The binder, a nanobody, covers a patch of strands and adjoining loops on elongation factor 1-beta, a protein involved in translation.

Target sequence: MGEVIIGFKIYPKAVETDLEQLRGEIGKGLPSQARVHMSRFEPIAFGLNALLMDIIIPEQGELADKVEEIIRSNANVENVEVLSQRRVLKL

Starting nanobody: QVQLVESGGGLVQAGGSLRLSCAASGRTDSIKAMGWFRQAPGKERDIVAAILLETGLTYYADSVKGRFTISRDNAKNTVYLQMNSLKPEDTAVYYCNAKYKDLGSGESENSWGQGTQVTVSS

Here is the predicted structure of the unmutated complex.
């Protein structure tokens, strides 16, 4: 059973959104099969930042959509994009 | 290169409205985001509103939420800032900025307009 890493670009609701707090809220809301691999803040424009999160999940058909919906439904998230999806190579 | 020309500033009574325009020219298809900034005397230049051109998402400073609206007219490469319920603390020089990708260097670049004065009297 393999795992995938999905990279999400998360746009906050406001310029003033606390991205540290948003990162924590999203992490706590993830299903038990998911884990955060990496996260960072990326400048978008004009001092506005996006939250980038790489999330590892088992390769199950519905789980990726579930994670995206959890992120999109957060009250402090305006929008989310999937930037990448790649398999975790286990050697 | 991207050139920006602001217009629409002026003197207005508190509670009034103004609409600023920022006309972009040059390599406008490379623009990724446009925004309005303002600088009051003795203060830093602060973001007021931004629009991300690919997504259409808009963002506002807390101090202007519900009063200001940024919008875009794609046909004219123009971004607007509708300013309603103006207050004396909105008095500032307002600058348009465009963030774009320079094809030569591949790096993100900014262009600034020359600014337009907005003065709100009590």
């Amino acid at each position: 059973m393999g795992e995938v890493i999905i990279g999400f670009k998360i746009y906050p609701k406001a310029v003033e959104t606390d991205l540290e707090q948003l990162r924590g809220e999203i992490g706590k809301g993830l299903p038990s099969q998911a884990r955060v691999h990496m996260s960072r803040f990326e400048p978008i424009a004009f001092g506005l930042n996006a939250l980038l999160m790489d999330i590892i999940i088992p390769e199950q058909g519905e789980l990726a959509d579930k994670v995206e919906e959890i992120i999109r439904s957060n009250a402090n998230v305006e929008n989310v994009e999937v930037l990448s999806q790649r398999r975790v190579l286990k050697l | 290169q991207v050139q920006l020309v602001e217009s629409g500033g002026g003197l207005v009574q508190a509670g009034g409205s103004l609409r600023l325009s920022c006309a972009a020219s040059g390599r406008t298809d490379s623009i990724k985001a446009m925004g309005w900034f303002r600088q009051a005397p003795g203060k830093e230049r602060d973001i007021v509103a931004a629009i991300l051109l690919e997504t259409g998402l808009t963002y506002y400073a807390d101090s202007v939420k519900g009063r200001f609206t940024i919008s875009r007219d794609n046909a004219k490469n123009t971004v607007y800032l509708q300013m309603n319920s103006l207050k004396p603390e909105d008095t500032a020089v307002y600058y348009c900025n465009a963030k774009y990708k320079d094809l030569g260097s591949g790096e993100s670049e900014n262009s600034w307009g020359q600014g337009t004065q907005v003065t709100v009297s009590s």

Residues are numbered sequentially along each chain, not by an antibody scheme. Structures and outcomes are all computed, and none comes from an experiment.

At the start, the binder's A33, F37, I47, A50, N97 and K99 surround the target's loop residue F46, while CDR2 lies against the target's Y11 and its neighbors. Each variant changes the parent, meaning the best design so far, and is compared with it.

## Variant 1

What does G35->L do in CDR1?

Prediction: It scores below the parent. Glycine only grazes the target's F46. Leucine could add nonpolar contact, but the model cannot place this variant reliably, so the cause is unclear.

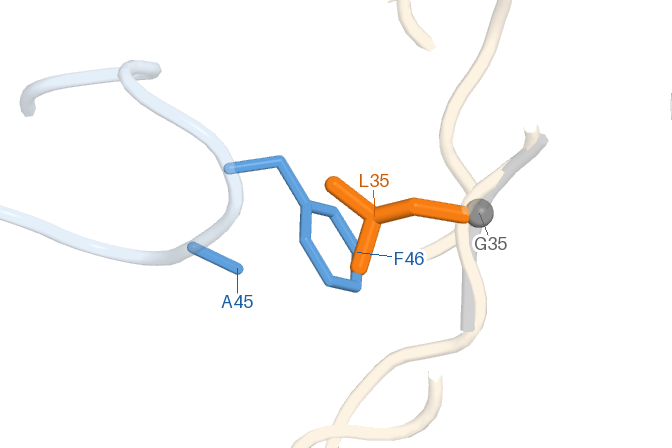
G35->L overlaid on the parent's pose near A45 and F46, with the old side chain gray, the new one orange and target residues blue. Only one of the repeated predictions is pictured each time, with dashes for its possible hydrogen bonds; a bond that most other predictions lack is treated as absent in the text.

## Variant 2

How does A33->V + L52->V fare?

Prediction: The pair underperforms in silico. In the parent, A33 meets the target's F46, and L52 in CDR2 meets the target's Y11 and I44. Valine might crowd the first site or fall short at the second, though no dependable pose shows either.

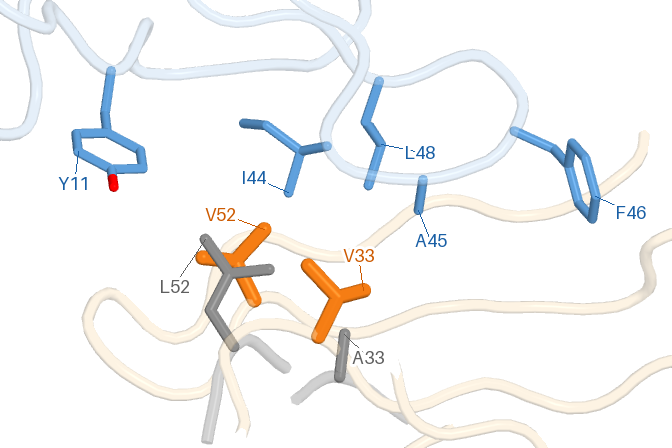
A33->V + L52->V beside the target's Y11, I44 and F46.

## Variant 3

What follows from M34->Q + N97->W?

Prediction: Binding is predicted to diminish. M34 hardly reaches the target's F46, whereas N97 in CDR3 rests against it. Tryptophan may be too large there, but the arrangement is uncertain and glutamine could also contribute.

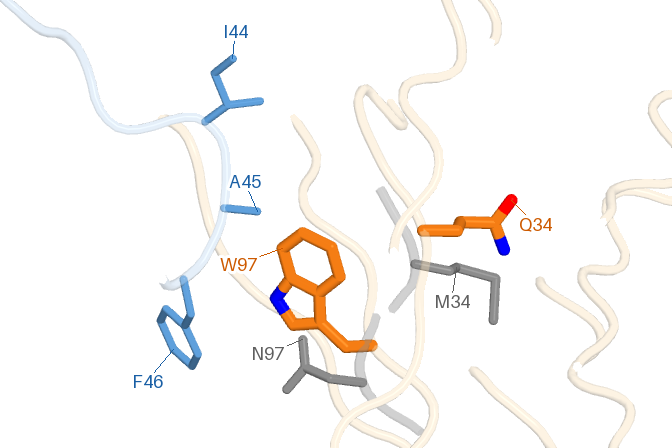
M34->Q + N97->W near the target's I44, A45 and F46.

## Variant 4

What happens with Y59->M in CDR2?

Prediction: The variant is less likely to bind, by the model. Y59 hydrogen-bonds to the backbone of the target's P12 and touches K13, A14 and L48. Methionine lacks both ring and hydroxyl, and its placement is unresolved.

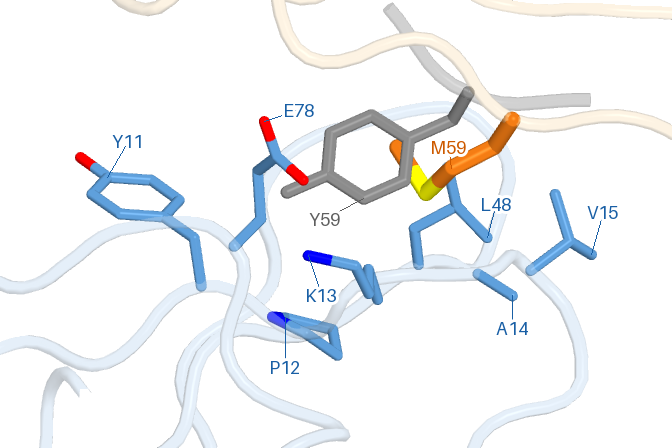
Y59->M among the target's P12, K13, A14 and L48.

## Variant 5

How does CDR2 respond to L52->R + L57->Q?

Prediction: The pair is predicted to destabilize the complex. Both leucines contact the target's Y11, with L52 also reaching I44 and L57 reaching N79. No trustworthy pose emerges, but polar replacements plausibly cover the aromatic ring less well.

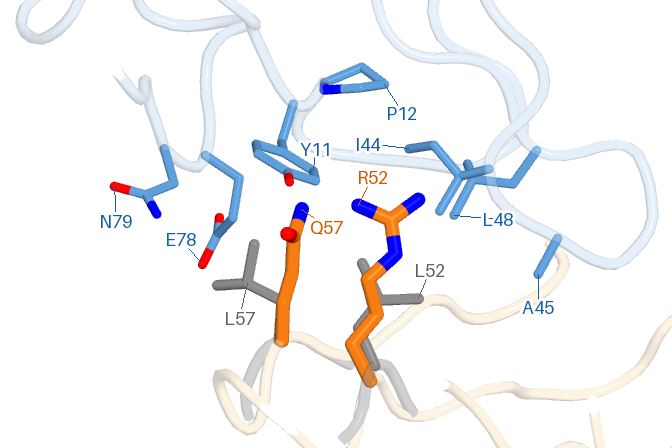
L52->R + L57->Q overlaid on the parent's pose near the target's Y11, I44 and N79.

## Variant 6

What comes of E54->R + L57->I?

Prediction: This variant outperforms the parent in silico and replaces it. E54 had no stable contact, whereas arginine forms a salt bridge with the target's E81 and hydrogen-bonds to Y11, despite the like charge of nearby K9. I57 keeps the target's Y11 and N79 and adds E78. The binder's K99 loses its hydrogen bond to the target's I44 backbone. Charge pairing is a plausible benefit, but neither change is tested alone.

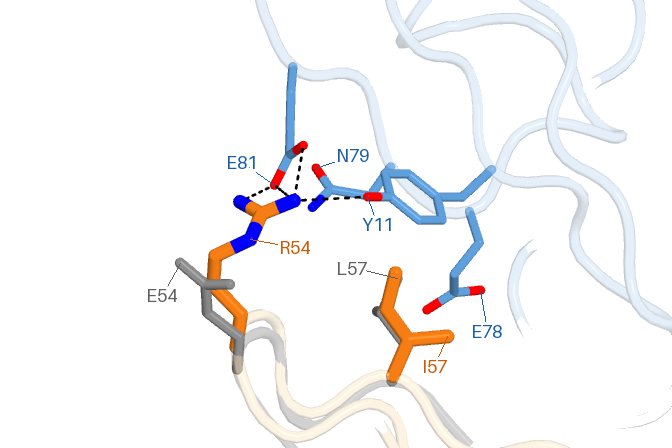
E54->R + L57->I with the target's Y11, E78, N79 and E81.

## Variant 7

Where does R54->N + Y59->L lead?

Prediction: It scores below the new parent, with no reliable pose. Neutral asparagine cannot form R54's salt bridge to the target's E81. Leucine cannot make the hydrogen bond to the target's P12 offered by Y59, which in this parent also touches A14, V15 and L48. Either loss could matter.

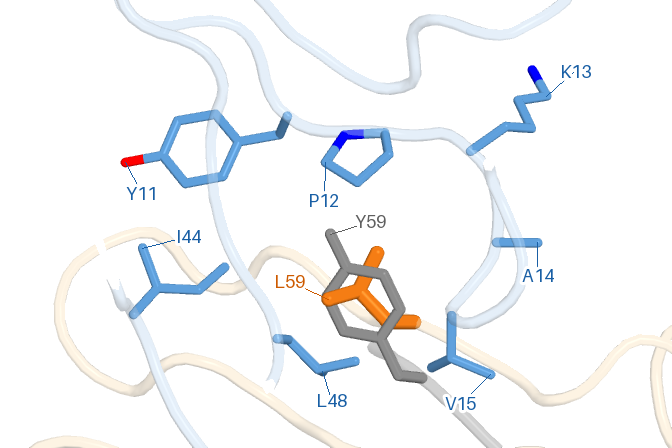
Y59->L near the target's P12, A14, V15 and L48.

## Variant 8

What does Y59->I do by itself?

Prediction: It is predicted to diminish binding. Isoleucine is chemically suited to the target's A14, V15 and L48, but gives up the hydrogen bond to P12. The model leaves open whether it reaches those residues in this parent.

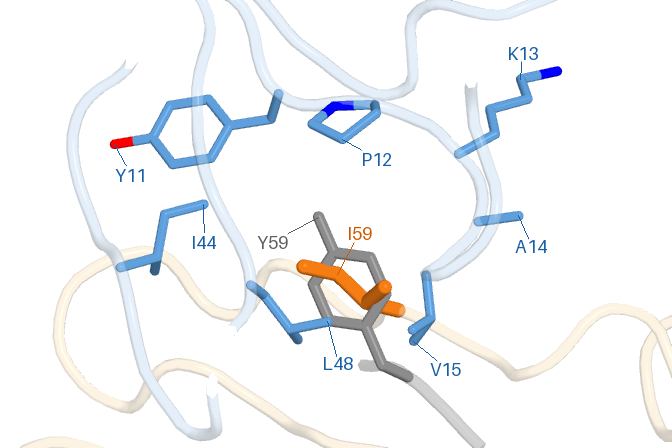
Y59->I beside the target's P12, A14, V15 and L48.

## Variant 9

How about M34->W + Y59->N?

Prediction: The variant falls far below the parent in silico, and its position is uncertain. M34 makes little contact with the target's F46 and typically points into a nanobody's core, where tryptophan could disturb the fold. Small, polar asparagine also seems a poor match for the target's V15 and L48.

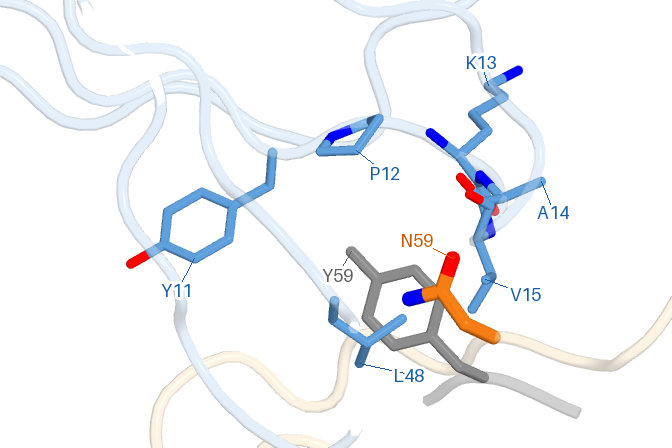
Y59->N facing the target's P12, A14, V15 and L48.

## Variant 10

What is the effect of A33->L?

Prediction: It is predicted to destabilize the complex sharply. Alanine already touches the target's F46. Although no clear pose supports the inference, this result and the earlier pair containing V33 are consistent with limited room.

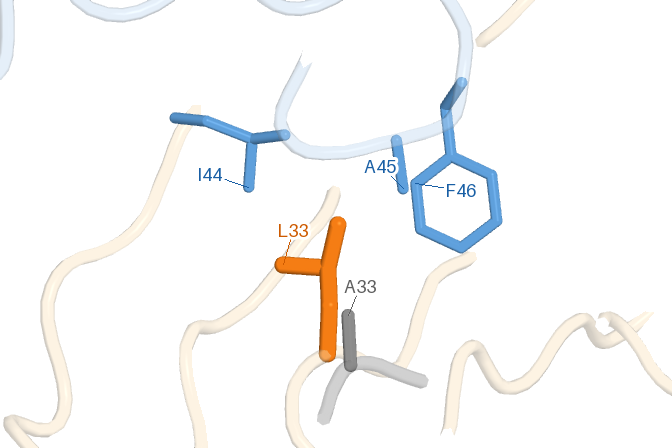
A33->L next to the target's I44, A45 and F46.

## Variant 11

What results from M34->E + L52->K?

Prediction: Binding is much less likely, by the model, which settles on no arrangement. One charge replaces a probably buried methionine at the fringe of the target's F46, and another replaces the leucine against the target's Y11 and I44. Burying either could be costly.

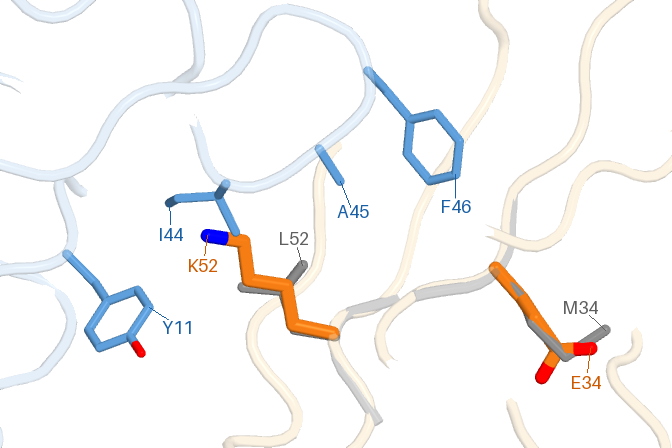
M34->E + L52->K overlaid on the parent's pose near the target's Y11, I44 and F46.

## Variant 12

How does G35->A + L52->M compare?

Prediction: It underperforms in silico. Alanine adds a methyl near the target's F46, while methionine replaces the leucine against the target's Y11 and I44. Both changes are conservative, and without a credible pose the contacts offer no explanation.

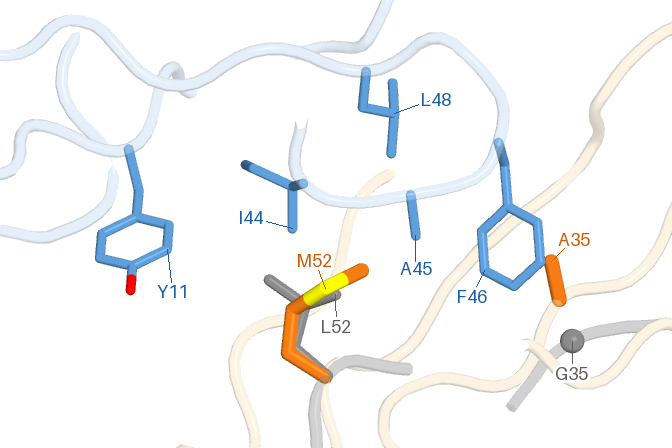
G35->A + L52->M near the target's Y11, I44 and F46.

## Variant 13

What does L52->I + R54->G bring?

Prediction: It scores below the parent and cannot be placed with confidence. Isoleucine shifts the branch point of the side chain facing the target's Y11 and I44. Glycine removes the arginine that bonds to the target's E81 and Y11. Their effects cannot be separated.

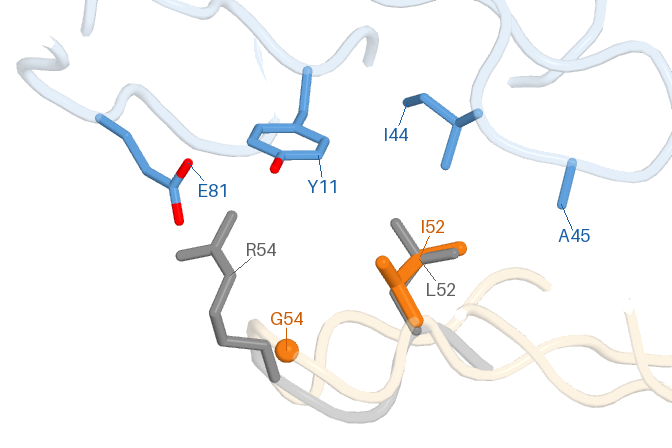
L52->I + R54->G with the target's Y11, I44 and E81.

## Variant 14

What happens with G35->M + Y59->I?

Prediction: The pair is predicted to boost binding greatly and becomes the parent. Where glycine only brushed the target's F46, methionine contacts both A45 and F46. I59 loses the hydrogen bond to the target's P12 but nestles against P12, A14, V15 and L48.

The surroundings shift too. The binder's A33, I47 and A50 leave the target's F46, with A33 moving to A45 and I47 to G47. The binder's Y60 gains a backbone-to-backbone hydrogen bond with the target's V15.

Y59->I alone underperformed on the same parent, so the gain depends on M35. Its flexible, unbranched chain may fit where leucine, tried in the starting design, did not.

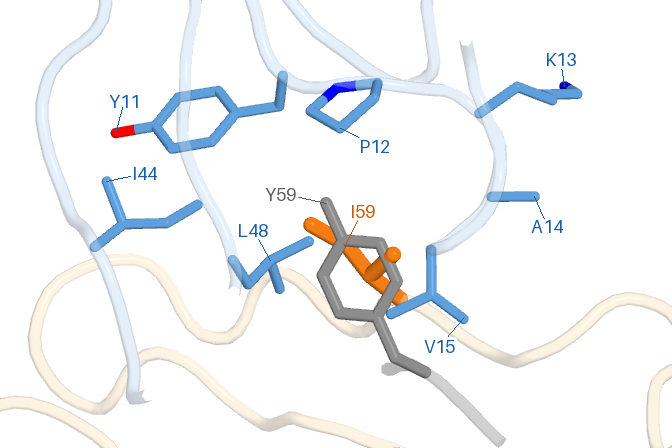
Y59->I among the target's P12, A14, V15 and L48.

## Variant 15

How does K99->Y fare in CDR3?

Prediction: It scores far above the parent and is carried forward. In the parent, lysine hydrogen-bonds to the backbone of the target's P43 and touches A45. Tyrosine gives up that bond and lies across I44, A45 and F46. A broad ring probably suits this nonpolar stretch better than a charged chain.

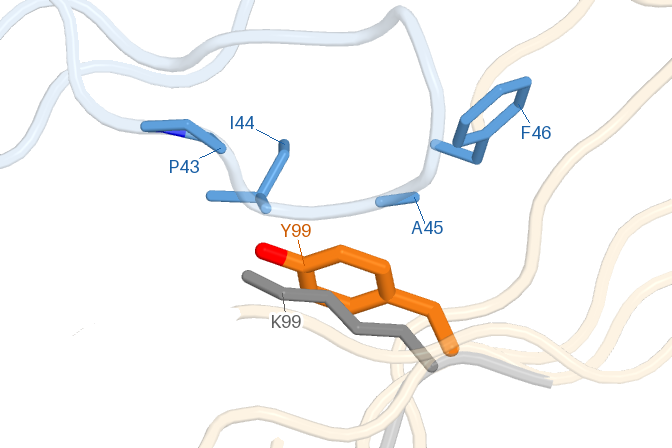
K99->Y along the target's P43, I44, A45 and F46.

## Variant 16

What follows from L52->W + I57->W?

Prediction: A large drop in binding is predicted, with no well-defined pose. L52 and I57 both already touch the target's Y11, along with I44 and N79 respectively. Two bulky rings may overfill that space.

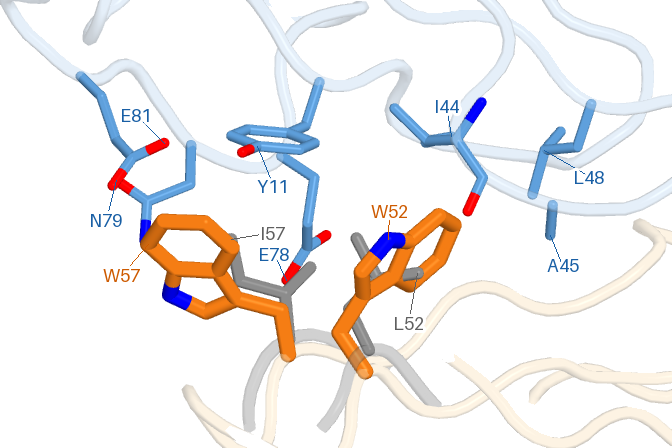
L52->W + I57->W overlaid on the parent's pose near the target's Y11, I44 and N79.

## Variant 17

What does the reversion I59->Y do?

Prediction: It underperforms in silico. Tyrosine regains the hydrogen bond to the target's P12 and adds contact with K13, but the binder's Y60 loses its backbone bond to the target's V15. The binder's I47 leaves the target's G47, I57 trades the target's N79 for E78, and Y99 gains the target's P43.

The preference at position 59 has therefore flipped since variant 8. With M35 and Y99 present, the smaller isoleucine may let the two backbones meet.

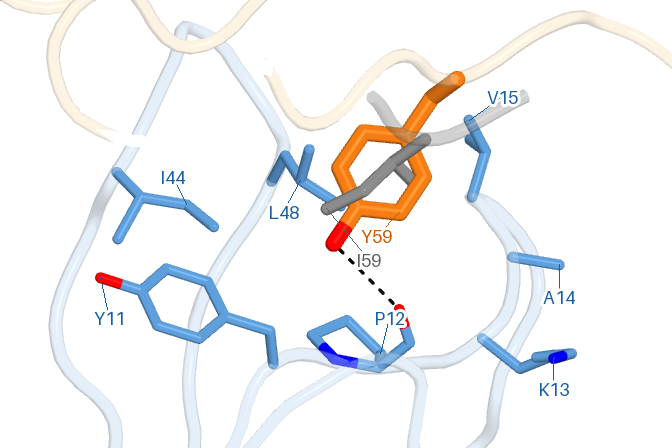
I59->Y beside the target's P12, K13, A14 and V15.

## Variant 18

Where does M35->G + K101->Y lead?

Prediction: It is predicted to destabilize the complex markedly. Position 101 in CDR3 makes no lasting target contact as either residue, while glycine surrenders methionine's hold on the target's A45 and F46. The binder's A33 and I47 slip back onto F46, and I59 loses the target's P12. This points to the missing methionine, though an indirect effect of Y101 remains possible.

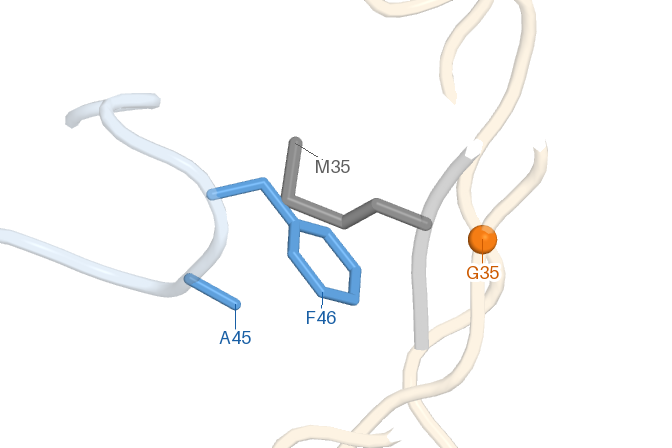
M35->G near the target's A45 and F46.

## Variant 19

What comes of M35->G + Y99->H?

Prediction: The variant scores far below the parent. Histidine keeps the target's A45 and F46 but loses I44. Glycine again makes only marginal contact with F46, and the binder's A33, I47 and I59 shift as before. That repetition suggests M35 sets how the target's loop is seated, although the smaller ring may share the cost.

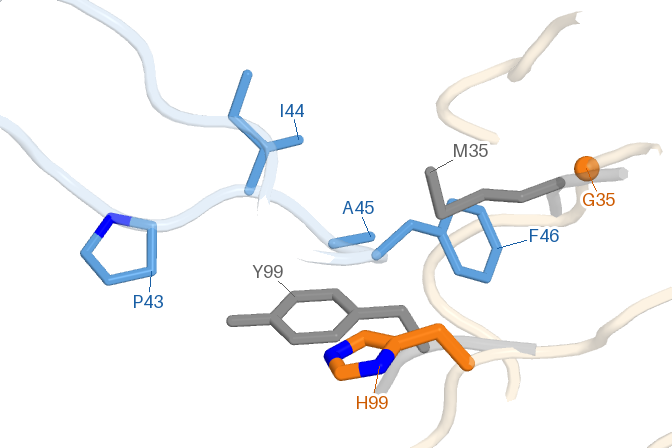
M35->G + Y99->H with the target's I44, A45 and F46.

## What the target asks of a binder

The best design is variant 15, carrying G35->M + E54->R + L57->I + Y59->I + K99->Y. It far outperforms the start in silico, with a confidently modelled interface.

Final nanobody: QVQLVESGGGLVQAGGSLRLSCAASGRTDSIKAMMWFRQAPGKERDIVAAILLRTGITIYADSVKGRFTISRDNAKNTVYLQMNSLKPEDTAVYYCNAYYKDLGSGESENSWGQGTQVTVSS

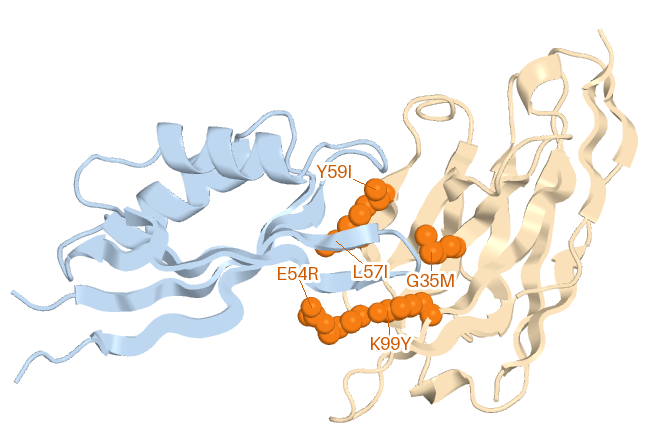
The final complex, with the target pale blue, the binder pale orange and the changed side chains as orange spheres.

The predictions favor a nonpolar enclosure for the target's A45 and F46. The binder supplies flexible methionine at 35, tyrosine at 99 and small alanine at 33, with F37, N110 and W112 also lining F46.

Against the target's Y11, they favor medium aliphatic side chains, L52 and I57, with R54 nearby to pair with the target's E81. Once M35 is present, isoleucine at 59 suits the target's P12, A14, V15 and L48. It accompanies the backbone bond from the binder's Y60 to V15, while the binder's K65 and D62 hydrogen-bond to the target's K13 and E16.

The predictions disfavor leucine at 33 or 35 and, in the earlier parents, removing Y59 without adding M35. Every variant that replaces M34, L52 or R54, or puts tryptophan at 57 or 97, also scores lower. Those changes all come in pairs, so they are cautions rather than rules about single residues.